A binder at this site on a Nudix hydrolase domain-containing protein has to cover glycine-rich strands and aromatic side chains while satisfying exposed backbone groups and a rim of mixed charge. All structures and binding changes described here came from prediction, and none was tested experimentally.

Target sequence: MTTNKDYIRYIREKVGQDLIFLNFAGGIVYNERNEILLQKRGDRNEWGLPGGAMELGESLEETAKREILEETGLNVEVEHLIGVYSKYSGEFPNGDKAQTITHCFQCKPIDGELTVDGIETLDLKYFPIDQIPKLFTKQHEDALEDWLSKRKGVFR

Starting nanobody: QVQLVESGGGLAKPGGSLRLSCVATGTFVSDYVAGWYRQAPGKDRELVAEIDTKGDAKYADSVKGRFTISRDDAKNAVYLQMSDLKSEDTAVYYCNISDRPTGDLGWGGNSYWGQGTRVTVSS

Predicted starting complex, target first:
């Protein structure tokens, strides 16, 4: 739900397809067995971290909590920043171009139940550290590596 | 929240026609590559037709010449016109939209599915 309007749509109406910065937030959600929650997006074996786009009026912590709740069904506590990954870019199918500023947090579930909606999320699963599949983007791989290495507050 | 709602499925006779519709809410179809997939019982979901943001379509060999995908970005909808239906077209049909980027945009880019609409072609 975007009570402040969809920011990405709003800004694209102003700037067209020019390269712009977009801010994202999400995280590594871990359980008591030190397994991490991954989300399967799309129709193939593509796993990644839960998270999404920042909206106007939110803090990064609020964005991470909202997106994790929407995508997984879990309310989480945000414990600390793993890292900010800011030099990745790409192009959407419609020709829009972006450089992302991605904020990845370490998060602990506090309540809720895993919910697969069959629309955006096709599967949700906790993975033991030694069974983590390849993630669909290098930004998520970078965050995972930093978390596995116990790094905090990384800025790249 | 993004939702895709398919409609237009049902029972058809061989040689008949059906038109499937997929209407999106919570996002704009114009930003996505759109497609129709189908899944028969016990089979994997397979691509039927796909239409990119410029309106260029491609089709599975099994449906070429019989099915036409189209998009109406003003109505936020994707359509599949199905003609000359055959018993092997019996399946649940799913609408998909995807804005998966080239390059690495992290959480930028997503894929959304509808709940499906059933098509039965009785021989």

Residues are numbered sequentially along each chain, without an antibody numbering scheme. Each step made substitutions in the baseline, the best nanobody up to that point, and was compared with it.

Step 1 made D104S in CDR3. D104 had packed against target Y88, T137 and K138 and hydrogen-bonded with S89, K138 and Q139. The modelled interface deteriorated. Serine kept only the Y88 contact and a backbone bond to Q139, probably because it lacked the reach and charge to engage the backbone of target K138 and Q139.

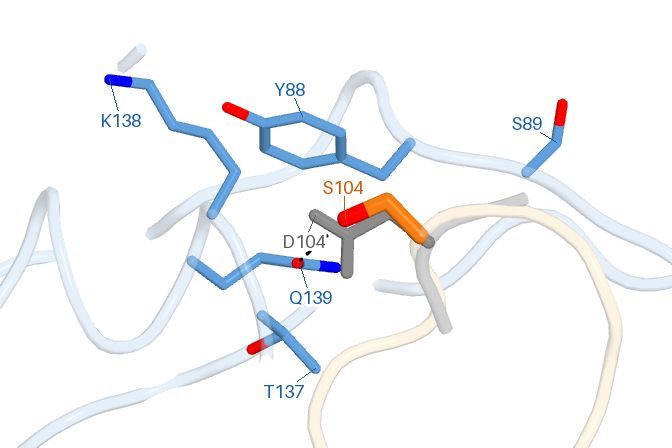
D104S near target Y88, S89 and T137 to Q139, with the old side chain gray, the new one orange and target residues blue. The close-ups each come from a single predicted structure, whose polar contacts are dashed; the text counts only contacts that most of the models share.

Step 2 tested D99F at a CDR3 position resting on target F92 and P93. The modelled interface was essentially unchanged, and D99 stayed. Phenylalanine touched the same residues, while binder R100 lost its salt bridge to target E46, perhaps offsetting any benefit from the ring.

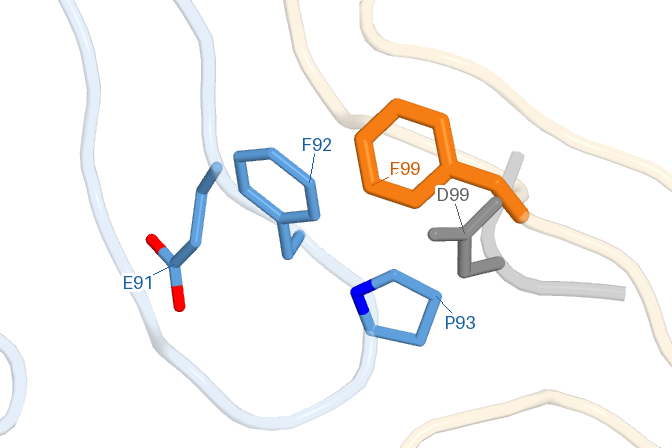
D99F beside target E91, F92 and P93.

Step 3 combined R100V, T102A and Y112V in CDR3. The original residues had, respectively, paired with target E46, hydrogen-bonded to the E91 backbone and packed on I119 and E120. The modelled interface deteriorated sharply. No reliable binding geometry emerged, and the cost could not be divided among the substitutions.

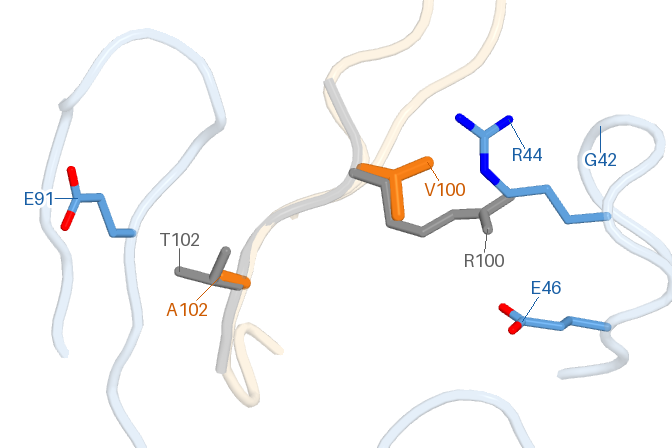
R100V and T102A with target G42, R44, E46 and E91.

Step 4 introduced S98G, replacing a CDR3 serine that only grazed target P93. The modelled interface deteriorated, and the nanobody's placement became uncertain. So slight a contact does not explain the loss, but glycine may have made the loop too flexible.

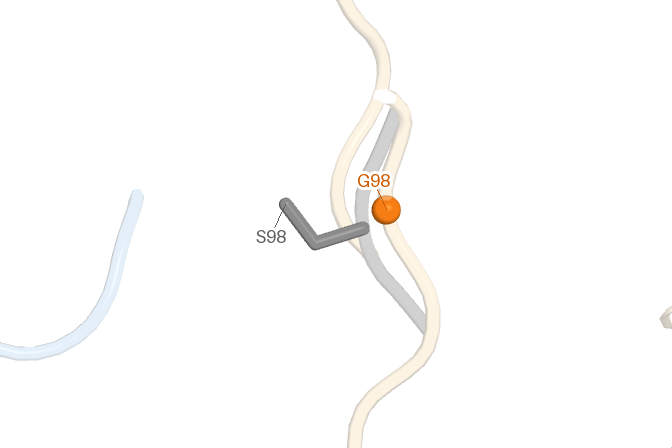
S98G, with no target residue near enough to be drawn.

In step 5, G108V added a side chain where CDR3 had just brushed target F24 and F92. The modelled interface improved, and this variant became the baseline. Valine packed against target F24, F92 and T100, and binder W107 gained a bond to the target P50 backbone. Covering this largely nonpolar patch apparently outweighed the loss of some contacts at binder D104.

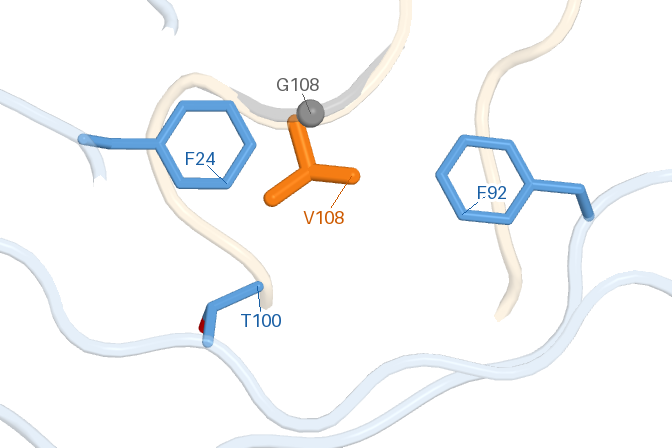
G108V beside target F24, F92 and T100.

Step 6 made P101W, W107M and G109V in CDR3. P101 had rested on target F92, and G109 had lain near R41 and F92. W107 had filled a pocket including target F24 to G26 and L49 to G52, hydrogen-bonding to its backbone and to H140. A large deterioration of the modelled interface followed, leaving no dependable pose. Methionine lacks the indole's flat face and hydrogen-bond donor, although the other substitutions could also have been responsible.

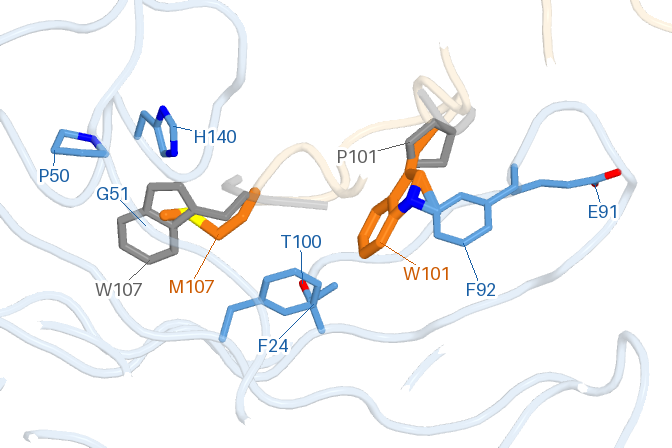
W107M and P101W with target F24, P50, G51, F92 and H140.

Step 7 brought together P101K, L105Y and G109M. The same proline and glycine were replaced, along with a CDR3 leucine packed on target Y88, S89 and T100. The modelled interface deteriorated severely. The pose was unresolved, so crowding by the larger side chains remained only a possibility.

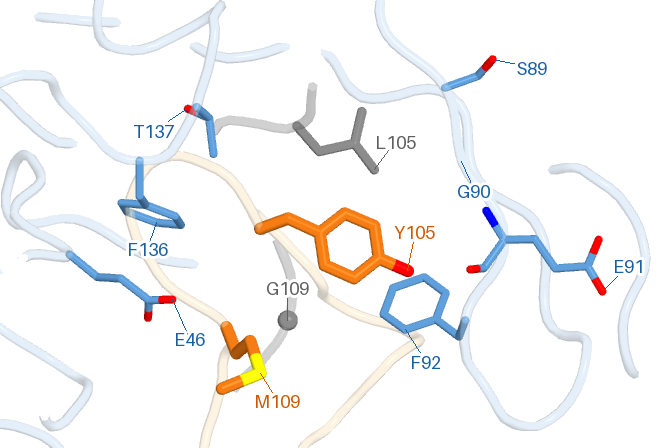
L105Y and G109M laid onto the earlier design's pose, near target E46, S89 to F92, F136 and T137.

Step 8 tested P101H alone, replacing the proline that lay against target F92. The modelled interface deteriorated greatly, and no trustworthy complex formed. Proline probably both shaped CDR3 and offered a compact surface to the aromatic ring.

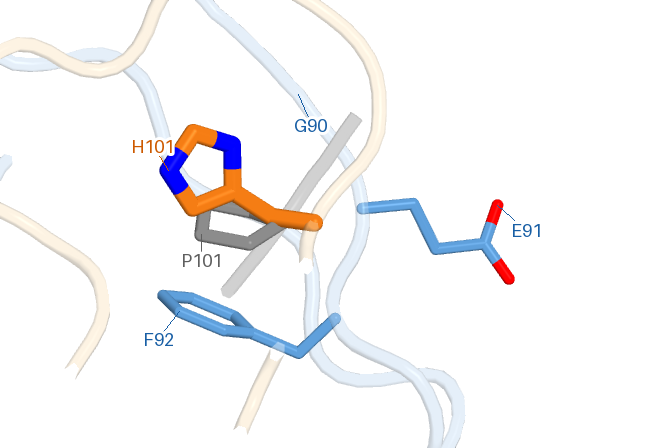
P101H beside target G90, E91 and F92.

Step 9 made L105R, where leucine had contacted target Y88, S89 and T100. The result was a steep deterioration of the modelled interface, with no settled pose. A long, charged side chain was probably ill suited to a space that leucine filled by nonpolar packing.

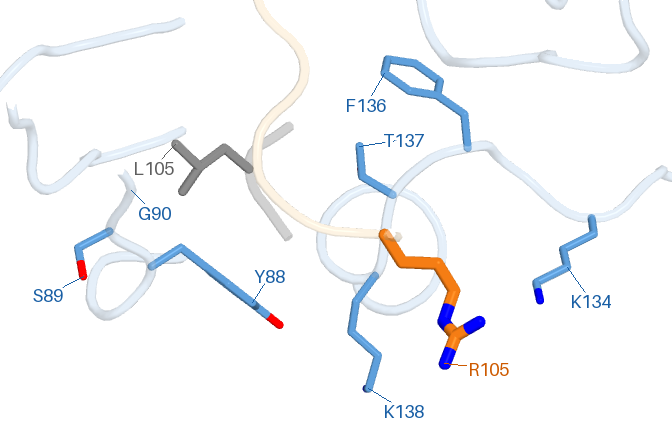
L105R laid onto the earlier design's pose, near target Y88 to G90, K134 and F136 to K138.

Step 10 paired T53A in CDR2 with V108M. T53 had packed on target P93 and N94 and bonded to the P93 backbone, while V108 covered F24, F92 and T100. The modelled interface deteriorated. Methionine kept valine's partners and added target A98, but alanine made no stable contact, and binder D31 lost its bond to target N94. Loosening at this edge was a plausible but untested cause.

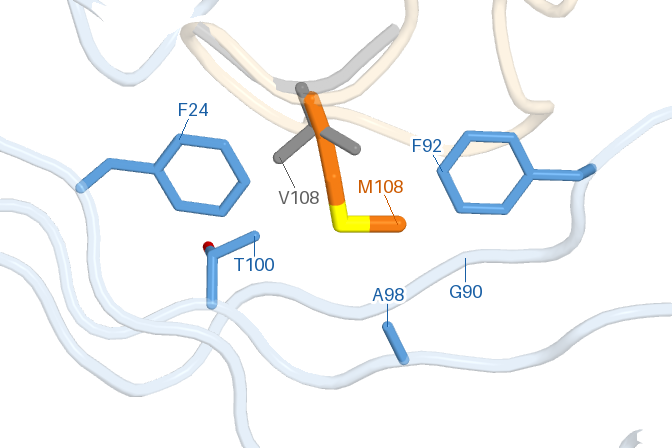
V108M with target F24, G90, F92, A98 and T100.

Step 11 combined D31Y in CDR1 with D99S and D104V. D31 had formed a salt bridge with target R9 and a hydrogen bond with N94, D99 had touched F92, and D104 had touched Y88 and K138. The modelled interface deteriorated markedly and could not be placed reliably. The loss of carboxylates near target R9 and K138 may have contributed.

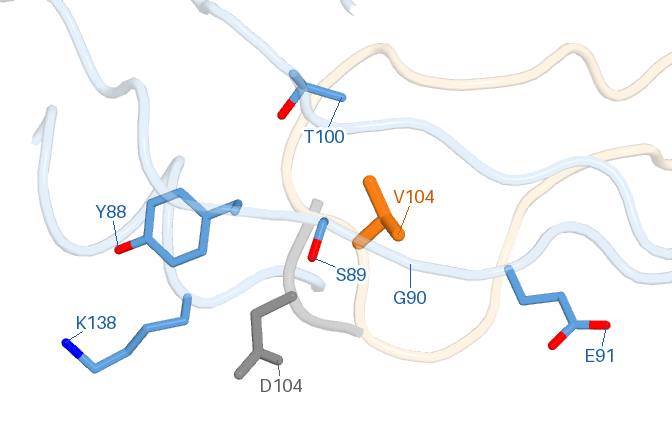
D104V with target Y88 to E91, T100 and K138.

Step 12 made T53P and S98H, replacing the threonine bonded to the target P93 backbone and the serine that skimmed P93. The modelled interface improved, and both were carried forward. Proline kept the packing on target P93 and N94 without the hydrogen bond, and histidine made only marginal contact. The contacts did not explain the gain, which may have come from loop shape.

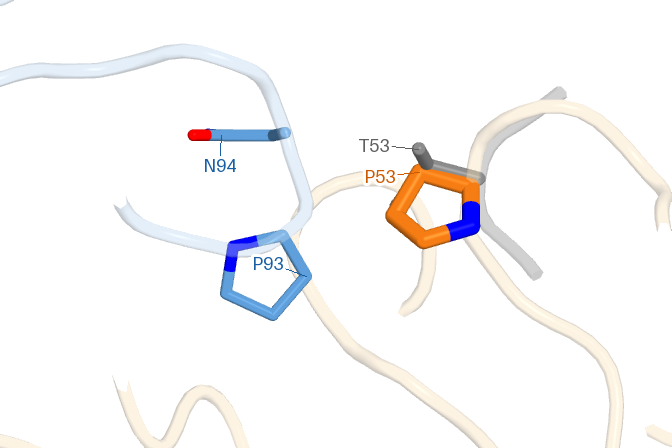
T53P beside target P93 and N94.

Step 13 introduced P53Q, L105S and G109Y. P53 had rested on target P93 and N94, L105 had packed on Y88, S89 and T100 with a backbone bond to T137, and G109 had grazed R41 and F92. The modelled interface deteriorated substantially. Glutamine kept proline's partners and tyrosine engaged target R41, E46 and F136, but serine made only a backbone bond to S89. Binder W107 also lost contacts with target A25 and L49, suggesting that the loop tip sat less securely.

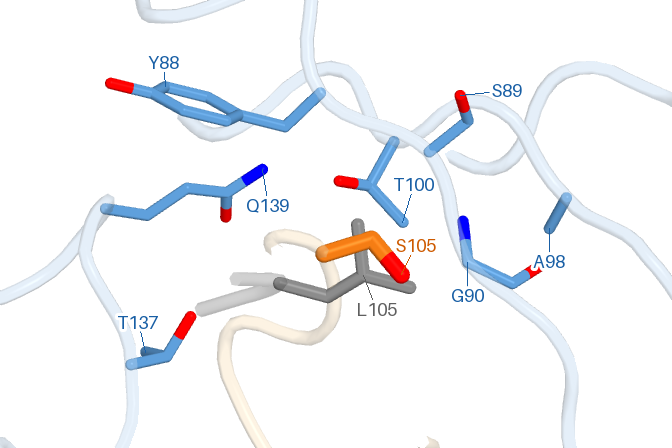
L105S with target Y88 to G90, A98, T100, T137 and Q139.

Step 14 combined D99N, V108G and G109A. D99 had touched target F92, V108 had covered F24, F92 and T100, and G109 had only approached R41 and F92. The modelled interface improved greatly, giving a new baseline. Asparagine stayed on F92, glycine gave up valine's packing, and the backbone of A109 bonded to target R41. Binder H98 packed on target D43, and binder R100 formed a salt bridge with it. CDR3 may have settled better against this rim, although no single substitution could be credited.

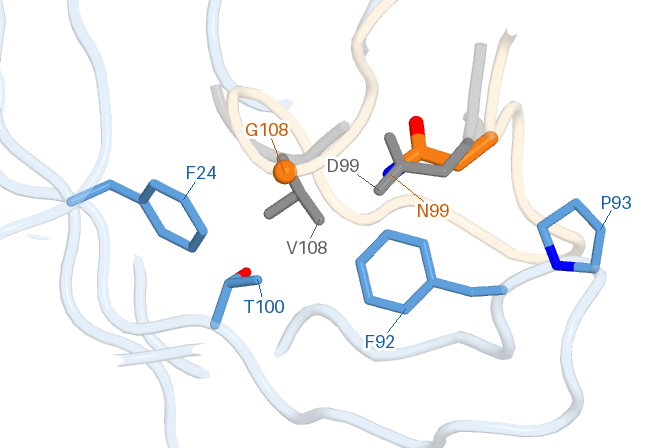
V108G and D99N with target F24, F92, P93 and T100.

Step 15 made P101F and G103R in CDR3, where proline had packed on target F92 and glycine had skimmed S89 and G90. The modelled interface deteriorated sharply. Phenylalanine lay on target P93 instead, while arginine paired with E141 but came close to the positive K134. Binder H98 and R100 lost their contacts with target D43, so the loop had probably shifted.

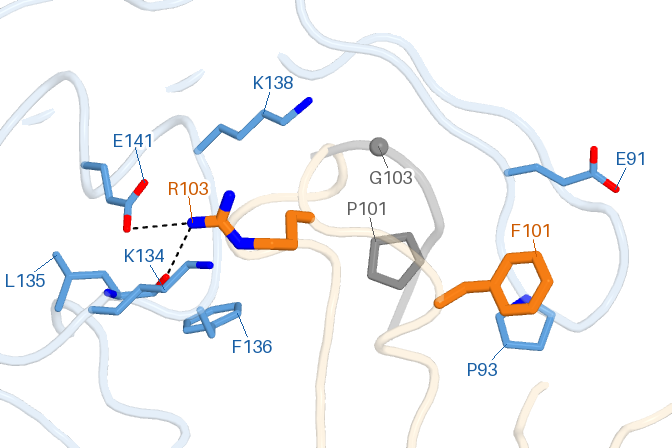
G103R and P101F, with the old binder laid onto the new pose, near target E91, P93, K134, K138 and E141.

Step 16 tested N96L at a CDR3 residue in marginal contact with target D43. The modelled interface showed little change, and N96 stayed. Leucine packed on D43, but binder H98 and S111 lost their contacts with it, an apparently even exchange.

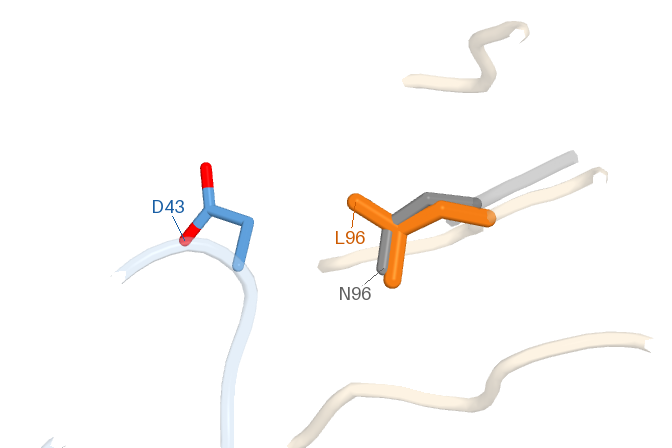
N96L beside target D43.

The best design overall came from step 14 and differed from the start by T53P, S98H, D99N and G109A. Its modelled interface was greatly improved and was predicted with confidence.

Final nanobody: QVQLVESGGGLAKPGGSLRLSCVATGTFVSDYVAGWYRQAPGKDRELVAEIDPKGDAKYADSVKGRFTISRDDAKNAVYLQMSDLKSEDTAVYYCNIHNRPTGDLGWGANSYWGQGTRVTVSS

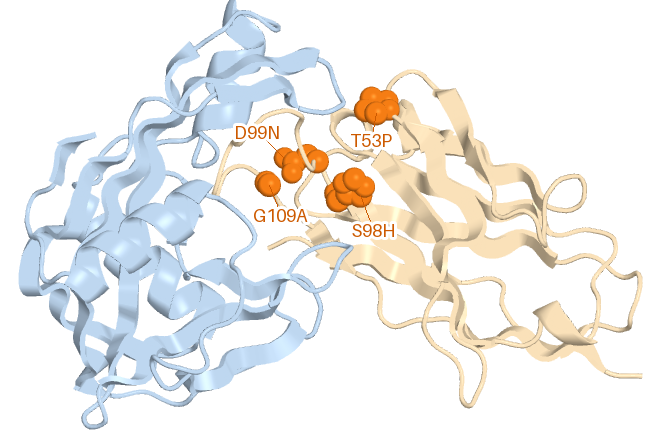
The final complex, with the target pale blue, the binder pale orange and side chains differing from the start as orange spheres.

The predictions favored an interface carried by CDR3, with proline at binder position 101 against target F92, aspartate at 104 beside T137 to Q139, and leucine at 105 on the S89 to F92 strand. Single substitutions supported each choice. Tryptophan at 107 filled the glycine-lined pocket, although it was never replaced alone.

Around this core, the best model had binder R100 paired with target D43, Y112 and W113 against the I119 to L122 stretch, and P53 on P93 and N94. It combined H98, N99 and a small A109 with glycine at 108, so the valine that had helped there earlier was dispensable in this setting. The predictions argued against glycine at 98, serine at 104, arginine at 105 and any tested replacement of P101. Residues larger than alanine at 109 were also suspect, though they appeared only alongside other substitutions.